Side-chain edits in a minibinder against a CdiI immunity protein

The starting design is a 65-residue minibinder that lays its first helix across a CdiI immunity protein domain-containing protein, with a loop near its C-terminus covering an adjoining patch. All structures and binding effects here are computed, and would need checking by experiment.

Target sequence: MTDQNTDLSEAIVVYLTNYPGKNEAAFEARYGSTGIREQVRAMLDETISTRIDWAGMSLSEIGDELERVMHVRHPELSDAAISKLRNYYTYLVK

Starting binder: SLSPETREKIYAAMKIYIALKREIYENAEGEEGEEEAERIIAILYRQLKEYLREQGYHSKFMENQ

On that helix, Ile18 sits against the target's Ile48, Leu92 and Val93, while Lys21 and Arg22 make polar contacts nearby. In the binder's loop, Tyr57 and Phe61 meet target Trp54. Each mutant is compared with the parent sequence, meaning the best design so far.

The first mutant, with threonine in place of Lys21 and tryptophan in place of Phe61, is predicted to bind more loosely. Threonine still touches target Leu92 but loses lysine's hydrogen bonds to the backbone of Tyr91 and Lys94. Trp61 gives up target Trp54 and gains a backbone hydrogen bond with Met57. Either edit could be responsible, and neither is kept.

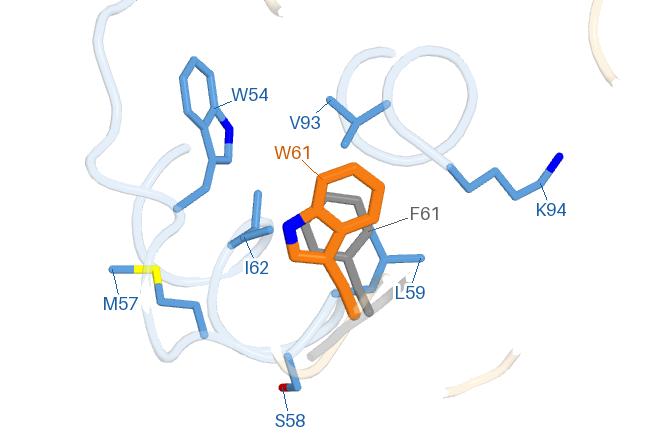
Tryptophan in place of Phe61, with the old side chain gray, the new one orange and target residues, including Trp54, Met57 and Ile62, blue. In every panel, a dashed line is a polar contact in that particular model; the text goes by what most predictions agree on, which may be fewer bonds.

With tryptophan in place of Ile18 and aspartate in place of Arg22, predicted binding drops sharply, and the binder cannot be placed reliably. Arg22 had paired with target Asp45, which aspartate might repel, and tryptophan may crowd the patch that held Ile18. Both edits are dropped.

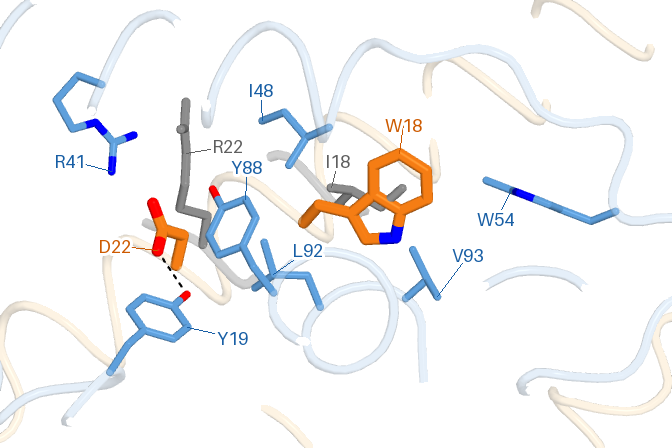
Tryptophan in place of Ile18 and aspartate in place of Arg22, with target Arg41, Ile48, Tyr88 and Leu92.

Within the binder's second helix, valine in place of Tyr45 leaves predicted affinity about the same. Tyrosine rests against target Lys94, which the shorter valine only grazes, so that contact seems to contribute little. The parent sequence stays.

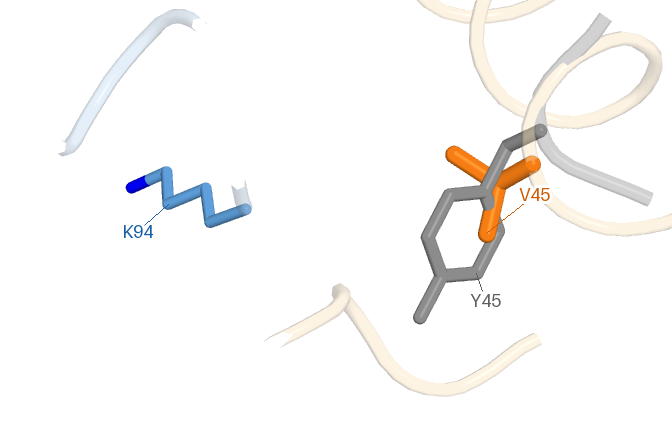
Valine in place of Tyr45, beside target Lys94.

The mutant with phenylalanine in place of Arg22 is computed to be strongly affinity-reducing. The ring still lies against target Leu92, but the salt bridge to Asp45 and hydrogen bond to Tyr88 disappear, as does binder Glu26's salt bridge to target Arg41. Nonpolar bulk apparently cannot replace that polar network, so arginine stays.

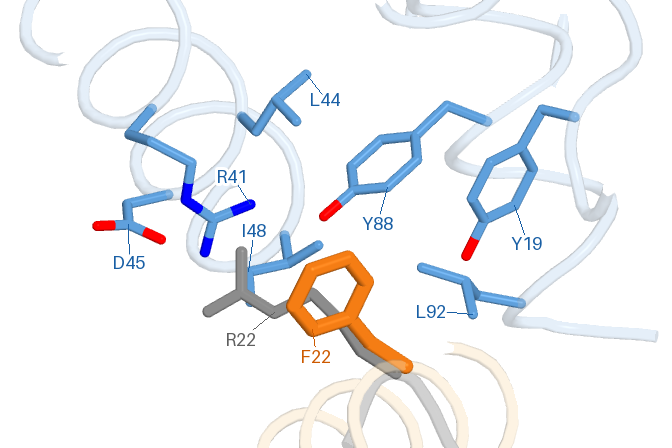
Phenylalanine in place of Arg22, among target Arg41, Asp45, Tyr88 and Leu92.

Carrying proline in place of Ser59, the binder is expected to attach more firmly. Neither residue holds a steady contact here, and binder Tyr11 and Tyr57 lose interactions, so the contacts don't explain the gain. Proline restricts the backbone and may stiffen the loop. This mutant becomes the parent sequence.

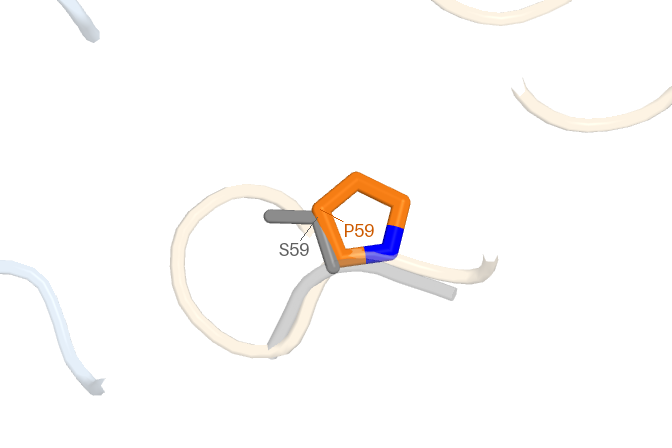
Proline in place of Ser59, with no target residue near enough to draw.

If you put serine in place of Tyr17 and valine in place of Ala28, modelled binding goes down. Serine loses tyrosine's hydrogen bond to the backbone of target Lys94, while position 28 keeps its backbone bond to target Lys22. That points toward the serine without isolating it. Neither edit carries forward.

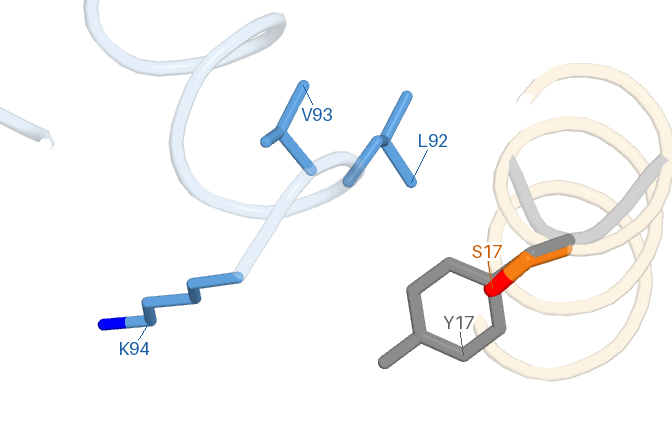
Serine in place of Tyr17, near target Leu92, Val93 and Lys94.

As for phenylalanine in place of Tyr11, this mutant is predicted to bind much like the parent sequence. The ring stays on target Arg51 and Trp54 and also meets Ile52 and Asp53. Tyr11 makes no hydrogen bond to the target in this parent, which may be why its hydroxyl is dispensable. Tyrosine is retained.

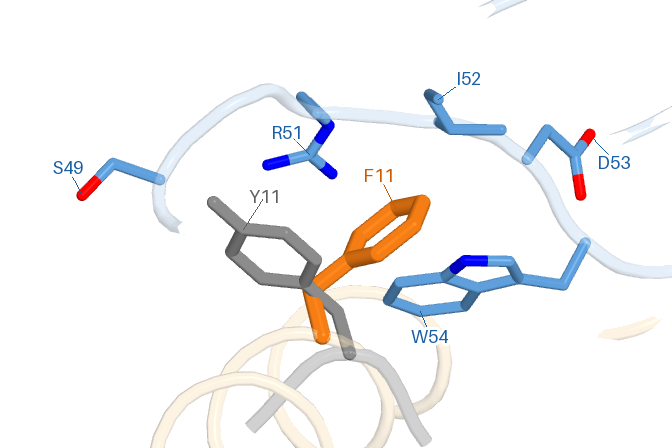
Phenylalanine in place of Tyr11, alongside target Arg51, Ile52, Asp53 and Trp54.

With tryptophan in place of Tyr25, computed binding stays roughly put. The larger ring leaves target Tyr91 and Leu92, hydrogen-bonds to the backbone of Pro20 and leans on Lys22, while binder Glu26 loses its bond to that lysine. The gains and losses seem to cancel, and the edit is not kept.

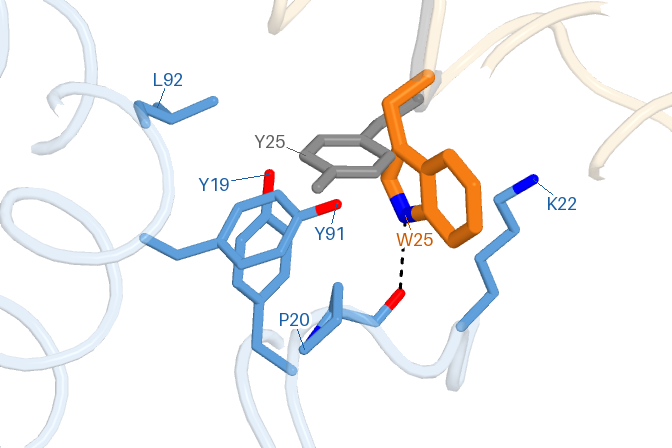
Tryptophan in place of Tyr25, with target Pro20, Lys22, Tyr91 and Leu92.

Putting lysine in place of Glu26 and isoleucine in place of Lys60 greatly decreases predicted affinity and leaves no dependable model of the complex. Lys26 might be repelled by the target's nearby Lys22 and Arg41, while branched isoleucine might fit poorly along target Gly56 to Ser58. The effects can't be separated, and both edits are discarded.

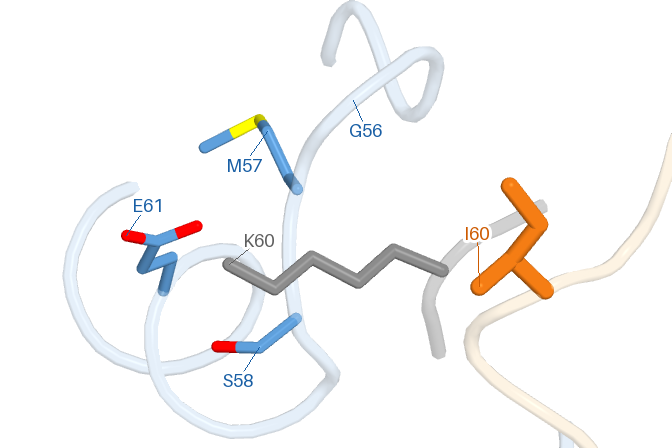
Isoleucine in place of Lys60, near target Gly56, Met57 and Ser58.

The mutant with histidine in place of Lys60 comes out as roughly affinity-neutral in the prediction. Histidine lies along target Gly56, Met57 and Ser58 just as lysine does, suggesting that a full positive charge is unnecessary there. The parent sequence is unchanged.

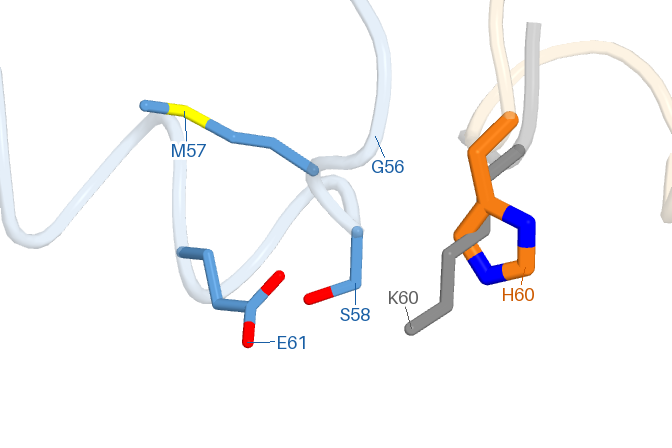
Histidine in place of Lys60, near target Gly56, Met57 and Ser58.

Carrying tryptophan in place of Lys21, the binder is expected to attach far less firmly, and its position on the target becomes uncertain. Lysine's slender chain crosses target Leu92 and brings an amine to the backbone of Tyr91 and Lys94. A rigid indole probably cannot do the same job, so lysine stays.

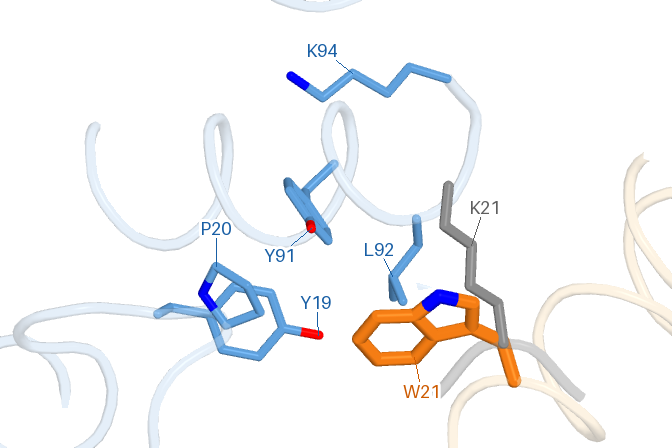
Tryptophan in place of Lys21, with target Tyr91, Leu92 and Lys94.

If you put methionine in place of Ile18 and lysine in place of Ala19, predicted binding goes up. Flexible methionine keeps target Ile48, Leu92 and Val93 and adds Tyr89, while Lys19 reaches target Ile48, which alanine did not. Binder Lys15 also gains a hydrogen bond to target Ser49. Fuller coverage of the hydrophobic patch may explain the result, though neither edit can be credited alone. Both enter the parent sequence.

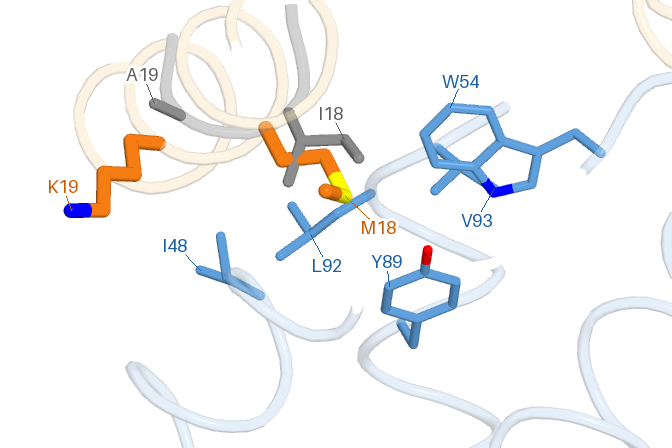
Methionine in place of Ile18 and lysine in place of Ala19, with target Ile48, Tyr89, Leu92 and Val93.

As for methionine in place of Lys15 plus isoleucine in place of Lys21, this mutant is modelled to bind much more loosely. Both positions still touch the target but lose their hydrogen bonds, to its Ser49 and to its backbone at Tyr91 and Lys94 respectively. This fits the other Lys21 results, although Met15 may contribute. Both lysines remain.

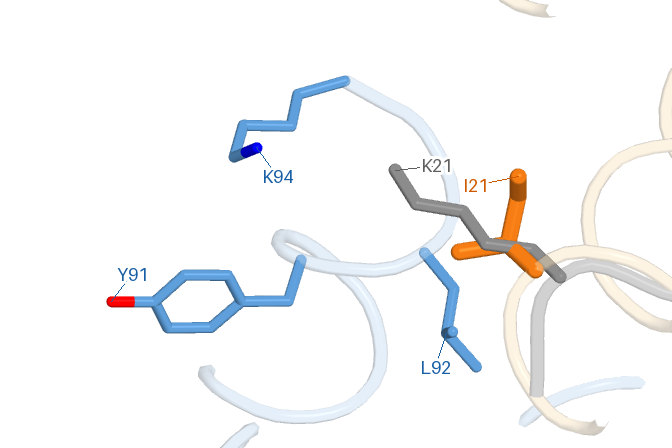
Isoleucine in place of Lys21, with target Tyr91, Leu92 and Lys94.

With leucine in place of Tyr25, computed binding rises. Leucine still rests on target Tyr91 but gives up the hydrogen bond that tyrosine makes to it in this parent. A compact nonpolar side chain may sit more comfortably, though the contacts offer no clear reason. This mutant is the new parent sequence.

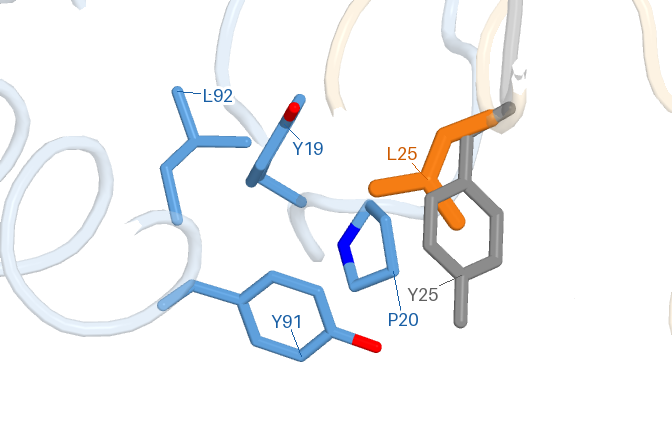
Leucine in place of Tyr25, near target Pro20, Tyr91 and Leu92.

Early in the binder's first helix, leucine in place of Arg7 hardly alters predicted affinity. The salt bridge to target Asp53 goes and nothing replaces it, so that pairing seems to add little, perhaps because water competes for both charges. Arg7 is retained.

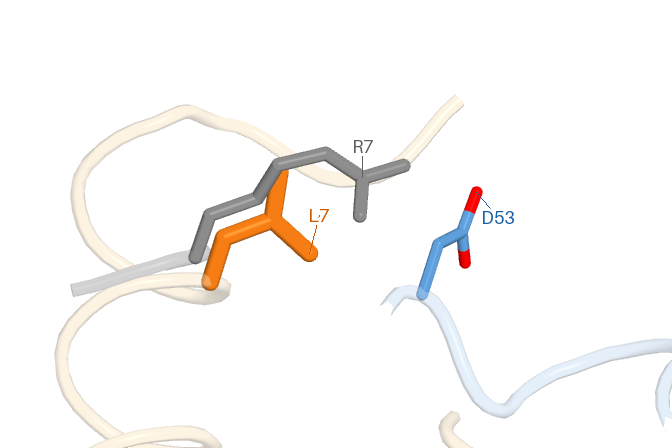
Leucine in place of Arg7, with target Asp53.

The mutant with glutamine in place of Asn27 and methionine in place of Tyr57 is computed to be affinity-reducing. Position 27 only brushes target Lys22 either way. Met57 touches target Trp54 and Ala55 but lacks tyrosine's hydrogen bonds to their backbone and to Asp53, making it the likelier, though unproven, cause. Neither edit is kept.

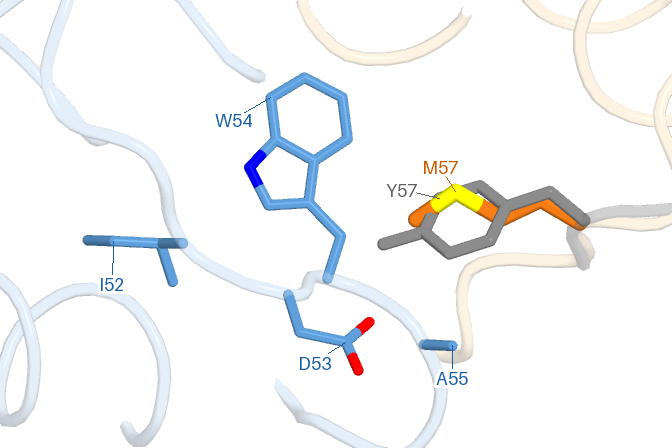
Methionine in place of Tyr57, beside target Asp53, Trp54 and Ala55.

Carrying leucine in place of Met18, the binder is expected to attach about as firmly. Leucine keeps target Ile48, Tyr89 and Leu92 and adds Trp54 and Val93, while binder Tyr17 and Tyr45 lose their hold on target Lys94. The patch appears to accept either side chain, and methionine stays.

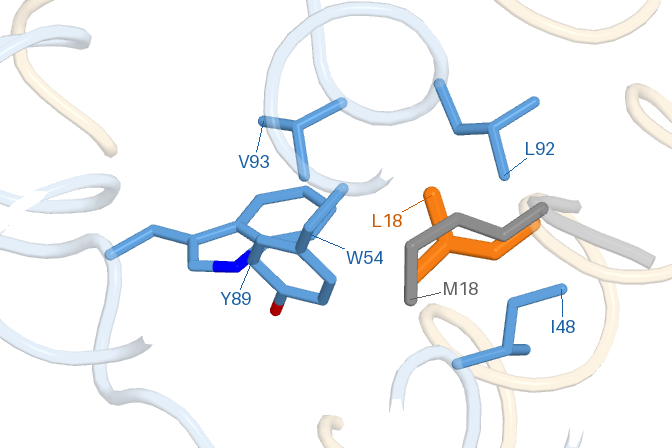
Leucine in place of Met18, among target Ile48, Trp54, Tyr89, Leu92 and Val93.

The best design overall carries Met18, Lys19, Leu25 and Pro59. It is predicted to bind far better than the start, with a confidently modelled interface.

Final binder: SLSPETREKIYAAMKIYMKLKREILENAEGEEGEEEAERIIAILYRQLKEYLREQGYHPKFMENQ

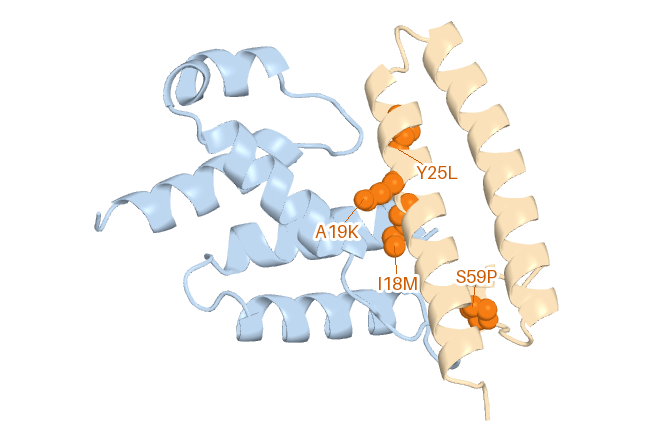
The final complex, with the target pale blue, the binder pale orange and side chains that differ from the start as orange spheres.

For this target, the predictions favor a helix that combines hydrophobic packing with long polar side chains. Binder position 21 wants lysine to reach the target's C-terminal backbone, and position 22 wants arginine to engage its Asp45 and Tyr88. Beside them, methionine or leucine suits position 18, and leucine suits position 25. In the binder's loop, proline is favored at 59, and in the final model it joins Phe61 and Met62 around target Trp54. Paired edits suggest, less securely, keeping binder Tyr17, Glu26 and Tyr57.

Binder positions 7, 11, 45 and 60 each tolerate the single edit tried. What the predictions most consistently disfavor is trading the hydrogen-bonding side chains at 21 and 22 for aromatic or shorter ones, even when the replacement still touches the target.